Minibinder variants against an Ltp-like lipoprotein domain

The target is the putative host cell surface-exposed lipoprotein Ltp-like HTH region domain-containing protein from the Terrabacteria group.

Target sequence: MIKAATYSKTMHMSKQGIYDQLTSEYGEKYSTEAAQYAVDNLKADYNANALAKAKDYQTNMAMSPESIREQLTSTAGEKFTPEEAGYAIQHLNQ

Starting binder sequence: SKLTLEEKERLIRMILYDIERLINAFKIRAKHAKGKEHYKQIFKIFLKVYESKVKRIKEILNN

Backbone model:
């Protein structure tokens, strides 16, 4: 199904964010097993996704790198891993 | 080209996902505001983004 790839490529979502959107009662309503299989087999560049989101937050929301790091890893935010957020912040102004 | 109902629904869900993340981003940005004028600047920035998202939803619905 193209929904997981769309979330990754178009919306620059984290792996956990895609999983949660796939299983959401108000989203795609996948079973937990189907959602896990989809994200485990998705070929996505989550470092690039984190960087794309970081650039958007910096440019369009005028957020500092520290605030962006917090939003990228927040469970109420983007749900990237600390490593993915670190990559994004490291490359943000390059 | 004309969007199907399924396509409209999918696009709107993607925008709603962004809006939900932006609510949290606003909270994070606002807690570091350094006074009333700084808070107003932050609010204005985020309001423009929210308004743009609402406009996009309306365009999709009117397709």
């Amino acid at each position: 199904m193209i929904k997981a790839a769309t979330y990754s490529k178009t919306m620059h979502m984290s792996k956990q964010g895609i999983y949660d959107q796939l299983t959401s009662e108000y989203g795609e309503k996948y079973s937990t097993e189907a959602a896990q299989y989809a994200v485990d087999n998705l070929k996505a560049d989550y470092n690039a996704n984190a960087l794309a989101k970081a650039k958007d937050y910096q440019t369009n929301m005028a957020m500092s790198p520290e605030s962006i790091r917090e939003q990228l890893t927040s469970t109420a935010g983007e749900k990237f891993t600390p490593e993915e957020a670190g990559y994004a912040i490291q490359h943000l102004n390059q | 080209s004309k969007l199907t109902l399924e396509e409209k629904e999918r696009l709107i869900r993607m925008i709603l996902y962004d809006i939900e993340r932006l609510i949290n981003a606003f909270k994070i940005r606002a807690k570091h505001a350094k006074g009333k004028e700084h808070y107003k600047q932050i609010f204005k920035i985020f309001l423009k983004v929210y308004e743009s998202k609402v406009k996009r939803i309306k365009e999709i619905l009117n397709n």

All structures and binding outcomes here are computed predictions, with no experiment behind them.

Does the binder gain or lose predicted affinity with the replacement M14→L?

Result: Neither; predicted affinity is about unchanged. On the binder's first helix, M14 rests against target Y7, T10 and M11. Leucine, similarly hydrophobic, keeps Y7 and M11, which may suffice. The starting binder remains the parent sequence.

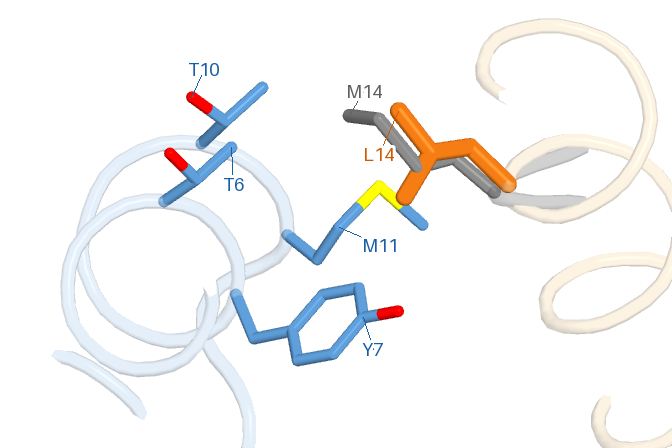
M14→L beside target T6, Y7, T10 and M11, with the old side chain gray, the new one orange and target residues blue. Throughout, dashed lines are the polar contacts of just the one model drawn; the description keeps to bonds found in a majority of the models.

Is it true, as a colleague thinks, that R21→M weakens predicted binding?

Result: No, this design is predicted to bind more strongly and becomes the parent sequence. Methionine gives up arginine's hydrogen bond to the target G77 backbone but keeps the packing against G77 and E78 and the backbone bond to Q71. Binder Y17 and H32 gain hydrogen bonds to target E78 and E70, respectively, perhaps outweighing the loss.

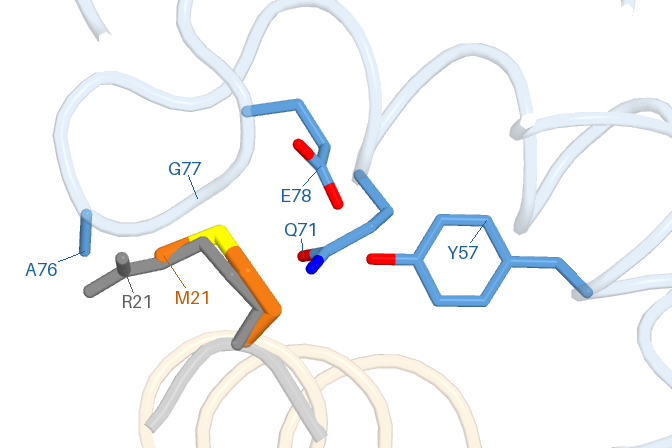
R21→M beside target Y57, Q71, G77 and E78.

Does modelled binding rise after F46→K?

Result: No, modelled binding falls. From the second helix, F46 lies against target M61, whereas lysine finds no lasting contact, and its charge probably suits that hydrophobic spot poorly. Binder R29 also loses its hydrogen bond to the target A62 backbone.

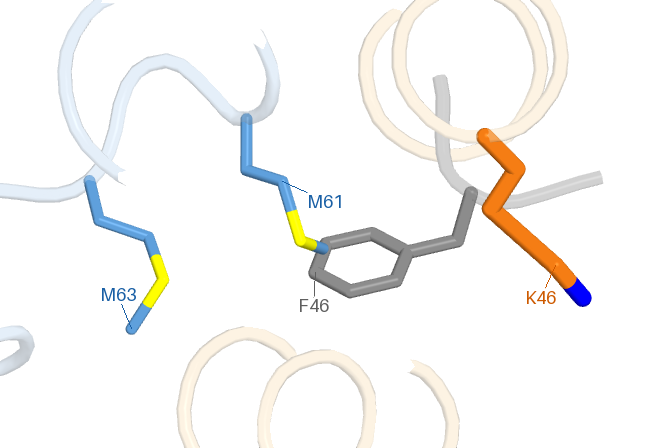
F46→K beside target M61 and M63.

Is the M14→F design predicted to be a stronger binder?

Result: Yes, it is predicted to be stronger, and F14 is carried forward. Methionine meets target T10 and M11 in the parent sequence, while phenylalanine covers T6, Y7 and M11. The ring may fit this helical surface better, although binder F46 and V49 lose contact with target M61.

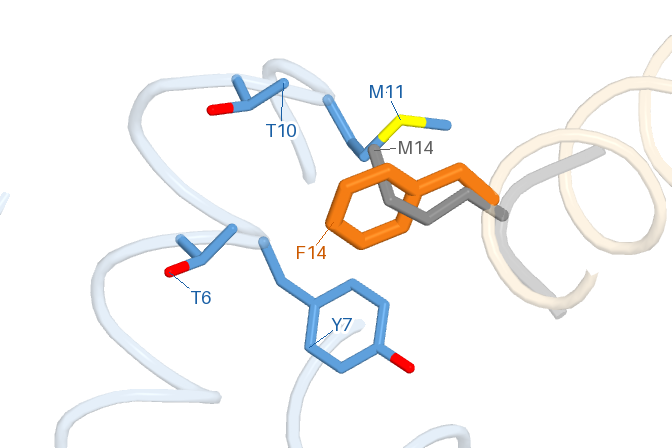
M14→F beside target T6, Y7, T10 and M11.

Does the I28→S design gain or lose predicted affinity?

Result: It loses a great deal of predicted affinity. Late in the first helix, isoleucine nestles against target S67, E70 and Q71. Serine offers only a hydrogen bond to E70, apparently a poor substitute for that packing. Binder N24 also loses target S74 and G77, and binder A25 loses target Y57.

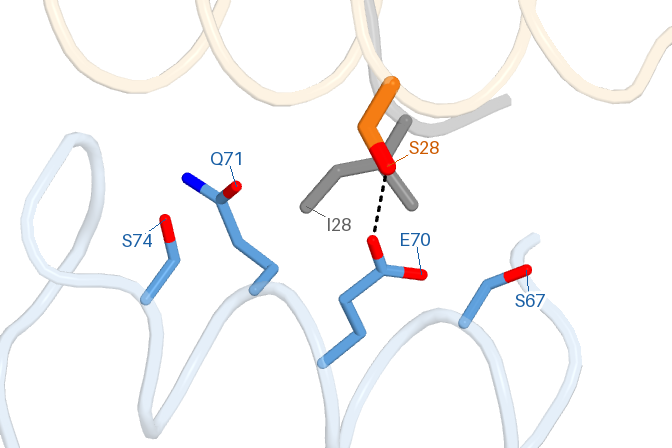
I28→S beside target S67, E70, Q71 and S74.

A colleague expects M21→N together with I28→Y to weaken binding. Does the prediction agree?

Result: Yes, predicted binding is far weaker. The binder cannot be placed reliably, so there are no new contacts to compare with the packing of M21 and I28. Neither replacement can be blamed alone.

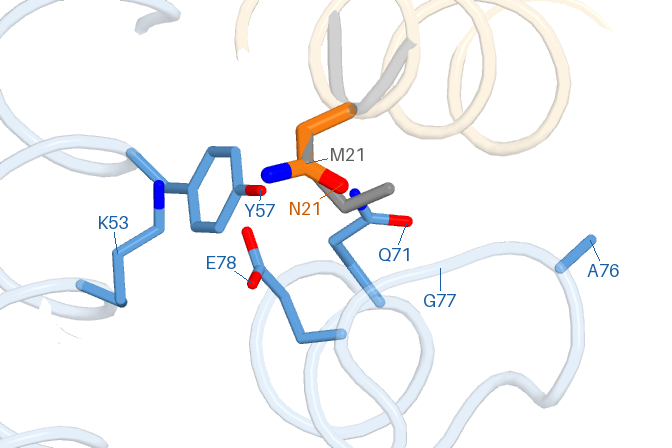
M21→N, overlaid on the parent sequence's pose, beside target Y57, Q71, G77 and E78.

Does predicted binding rise after Y17→N?

Result: No, predicted binding falls. Tyrosine lies against target M11 and M13 and hydrogen-bonds to E78. Asparagine only grazes target M13 and Q21, and seems too short to serve both the methionines and the glutamate.

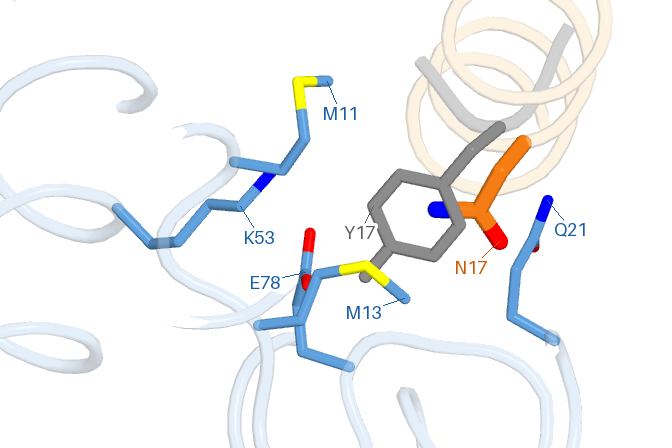
Y17→N beside target M11, M13, Q21 and E78.

Is the F14→W design expected to bind more strongly?

Result: No, it is expected to be weaker. Tryptophan keeps target T6 and M11 but trades Y7 for T10, so the larger ring may sit less comfortably. Binder R13 also exchanges a hydrogen bond to the target G27 backbone for a salt bridge with E28.

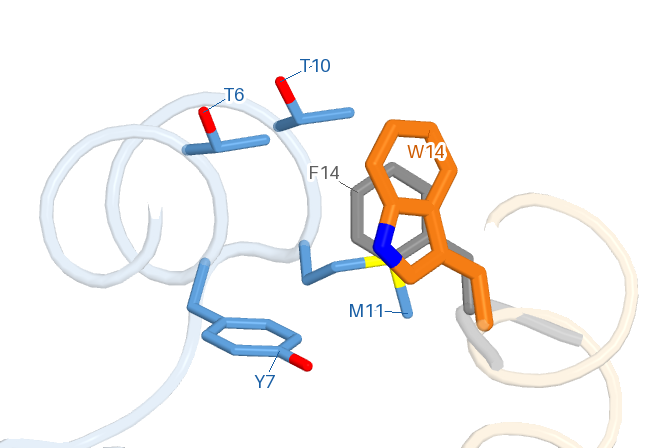
F14→W beside target T6, Y7, T10 and M11.

Is predicted affinity gained or lost with F14→V?

Result: Predicted affinity is lost. Valine touches target M11 but no longer reaches T6 or Y7. With no other replacement to compensate, that reduced coverage may explain the drop.

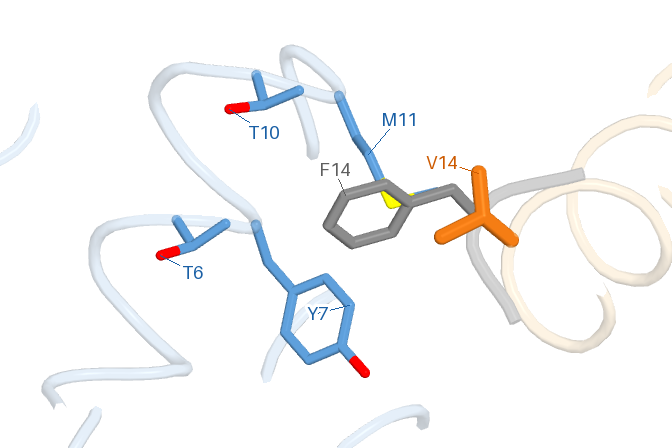
F14→V beside target T6, Y7, T10 and M11.

Is a colleague's suspicion that M21→L weakens binding borne out in the prediction?

Result: Yes, predicted binding is much poorer. Leucine keeps the backbone bond to target Q71 and the packing against G77 and E78, so its own contacts do not explain this. Its branching may disturb neighbors, since binder R13, F14 and Y17 lose contacts with target G27, T6 and E78, respectively.

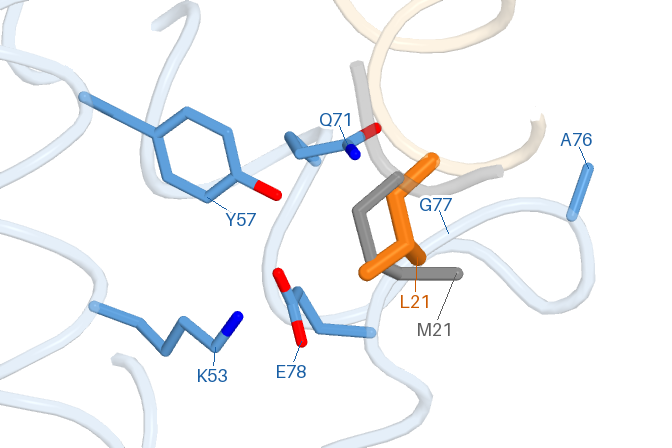
M21→L beside target Y57, Q71, G77 and E78.

Does computed binding rise after I28→F?

Result: No, computed binding falls sharply. Isoleucine's fit against target S67, E70 and Q71 gives way to a complex too uncertain to interpret. An aromatic ring may be too bulky here.

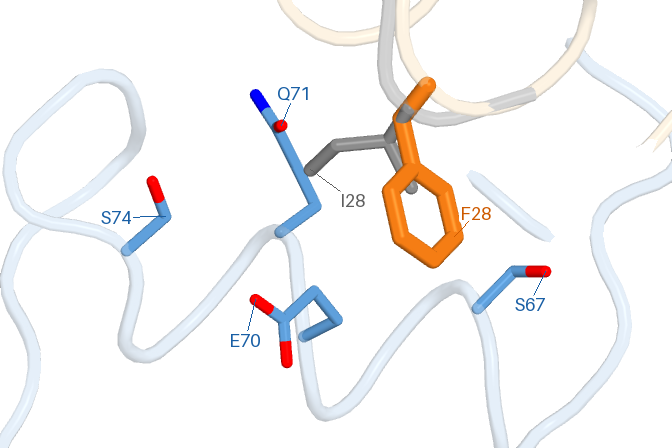
I28→F beside target S67, E70, Q71 and S74.

Does combining R13→K with F14→G give a stronger predicted binder?

Result: No, it is predicted to bind about as well, and the parent sequence stays. Lysine leans on target Y26 but loses arginine's hydrogen bonds to the Y26 and G27 backbone. Glycine gives up target T6 and Y7 and scarcely reaches M11. A new salt bridge from binder D18 to target K53 may compensate, but the contacts do not fully explain the tie.

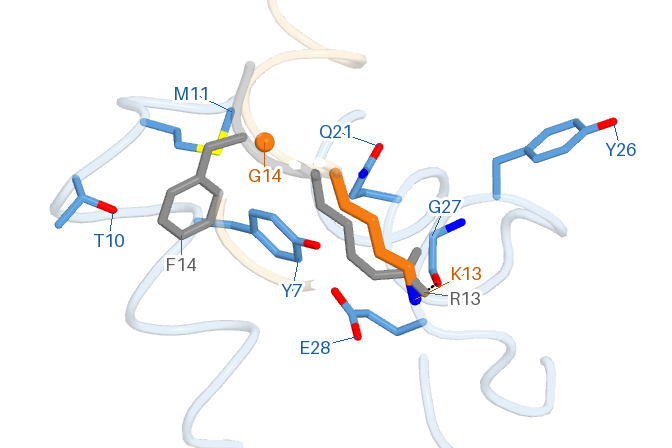
R13→K and F14→G beside target Y7, M11, Y26 and G27.

Does the R29→Q design gain or lose predicted affinity?

Result: It gains predicted affinity and becomes the parent sequence. Glutamine still hydrogen-bonds to the target M61 backbone and rests on M63, though the bond to A62 goes. Binder V49 regains target M61. A shorter, neutral side chain may suit this methionine-rich patch.

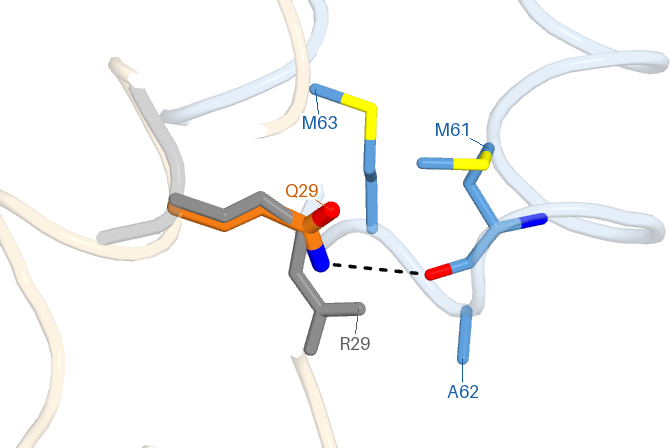
R29→Q beside target M61, A62 and M63.

Is it true, as a colleague suggests, that I45→T lowers predicted binding?

Result: No, predicted binding is comparable, and I45 is retained. Both side chains reach target M61 from the second helix, so threonine's similar branched shape may be enough.

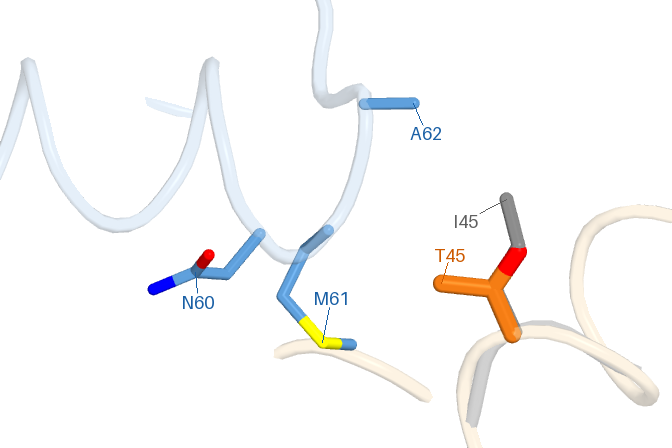
I45→T beside target N60, M61 and A62.

Does modelled binding rise after M21→Q?

Result: No, modelled binding stays about flat, and M21 is kept. Glutamine preserves methionine's contacts and adds hydrogen bonds to target Q71 and the backbone of G77 and E78. The cost of stripping water from its amide may cancel their benefit.

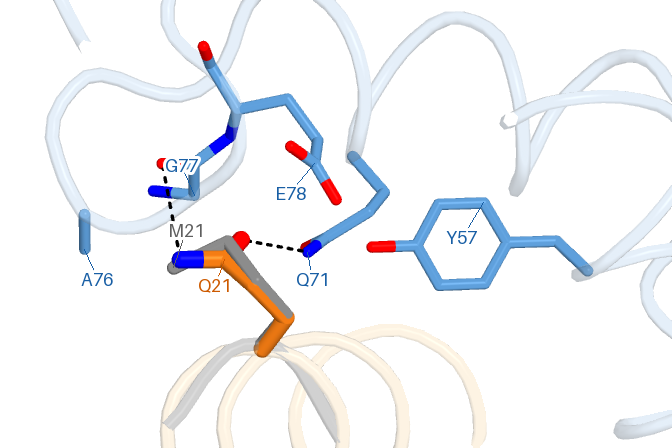
M21→Q beside target Y57, Q71, G77 and E78.

With Q29 now in the parent sequence, does I28→F give a stronger predicted binder?

Result: No, it is predicted to be far weaker. Again no dependable arrangement replaces isoleucine's packing against target S67, E70 and Q71, consistent with limited room for a ring.

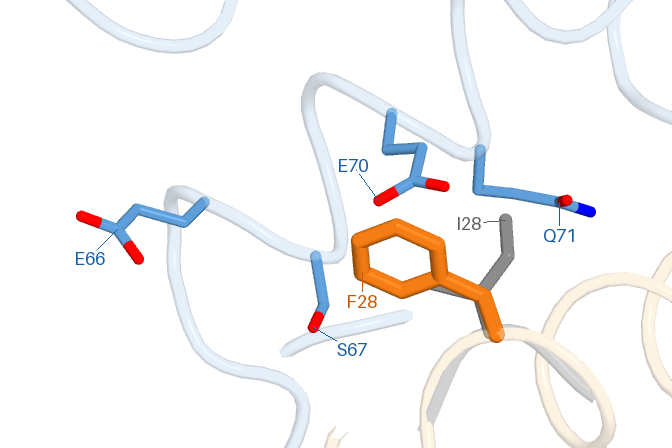
I28→F, overlaid on the parent sequence's pose, beside target E66, S67, E70 and Q71.

Does the design with Y17→R and N24→D gain or lose predicted affinity?

Result: Predicted affinity drops steeply. Arginine forms a salt bridge with target E78 but loses M11 and approaches the positive K53. Aspartate keeps asparagine's hydrogen bond to target S74 but not the one to Q71. Either new charge could be responsible, as this design does not separate them.

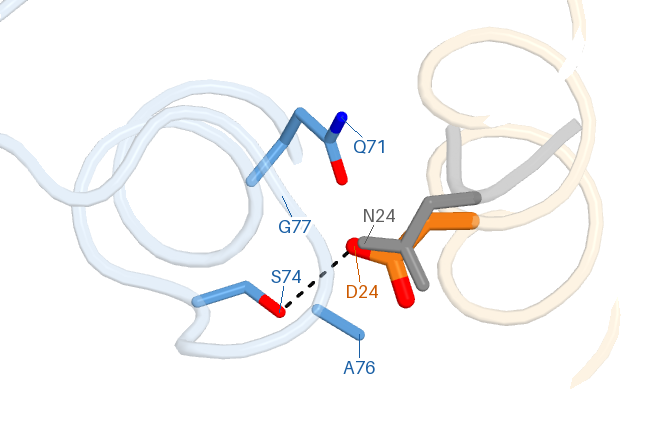
N24→D beside target Q71, S74, A76 and G77.

A colleague thinks the M21→W design binds more poorly. Is that the prediction?

Result: Yes, it is predicted to bind far more poorly. Tryptophan keeps methionine's contacts, adds target M13 and hydrogen-bonds to the G77 backbone. However, binder Y17 loses target M11 and M13, and binder F14 loses target T6, suggesting that the large ring displaces its neighbors.

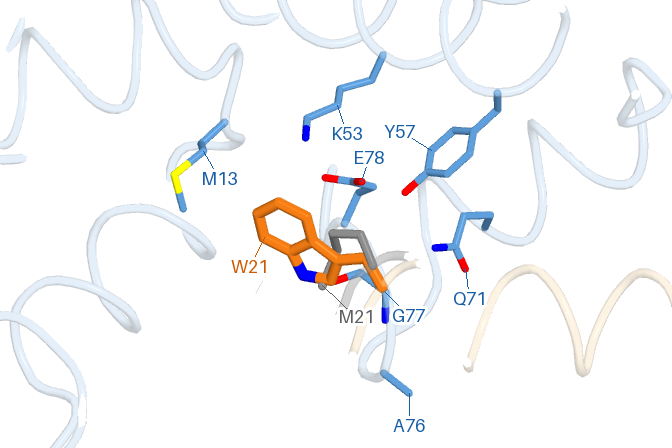
M21→W beside target M13, Q71, G77 and E78.

Does predicted binding rise after R10→F together with F14→Q?

Result: Yes, predicted binding rises, and both replacements are kept. Binder R10 has no persistent contact, whereas F10 spreads across target K3, T6, Y7 and E28. Q14 retains only target M11, and binder E6 gains a salt bridge with target K3. The new ring may take over from F14, but neither replacement can be credited alone.

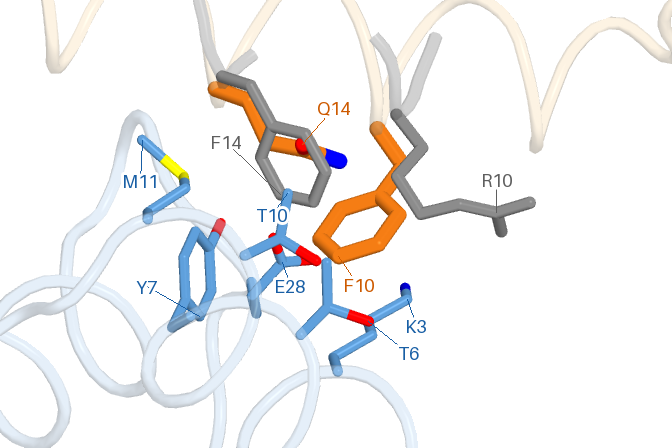
R10→F and F14→Q beside target K3, T6, Y7, M11 and E28.

The best design overall carries R10→F, M14→Q, R21→M and R29→Q. Its interface is modelled with confidence, and it is predicted to bind far better than the starting binder.

Final sequence: SKLTLEEKEFLIRQILYDIEMLINAFKIQAKHAKGKEHYKQIFKIFLKVYESKVKRIKEILNN

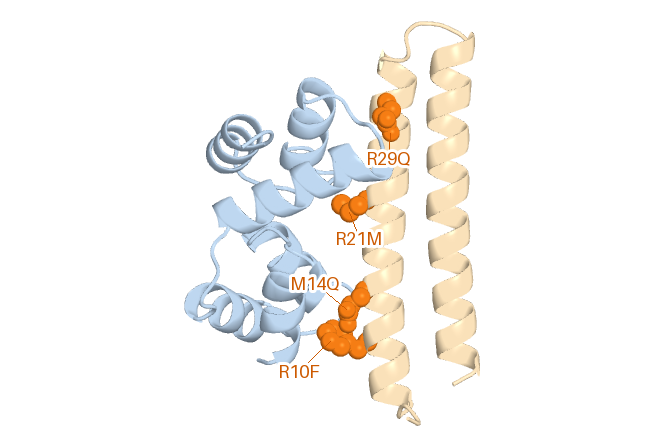
The final complex, with the target pale blue, the binder pale orange and side chains that differ from the start as orange spheres.

The predictions favor a binder whose first helix carries the interface, with hydrophobic support from the second near target M61. There, threonine is tolerated at binder position 45, but lysine is disfavored at 46. They also favor a phenylalanine facing target T6 and Y7, from position 14 or from position 10 paired with Q14, although the tie with K13 and G14 shows that a ring is not indispensable.

Further along the binder, the predictions favor tyrosine at 17 to span target M11, M13 and E78, an unbranched, neutral methionine or glutamine at 21, isoleucine at 28 and glutamine at 29. The best design also keeps N24 hydrogen-bonded to target Q71 and S74. The largest predicted losses mark what to avoid: leucine or tryptophan at 21, serine or phenylalanine at 28, N21 with Y28, and R17 with D24.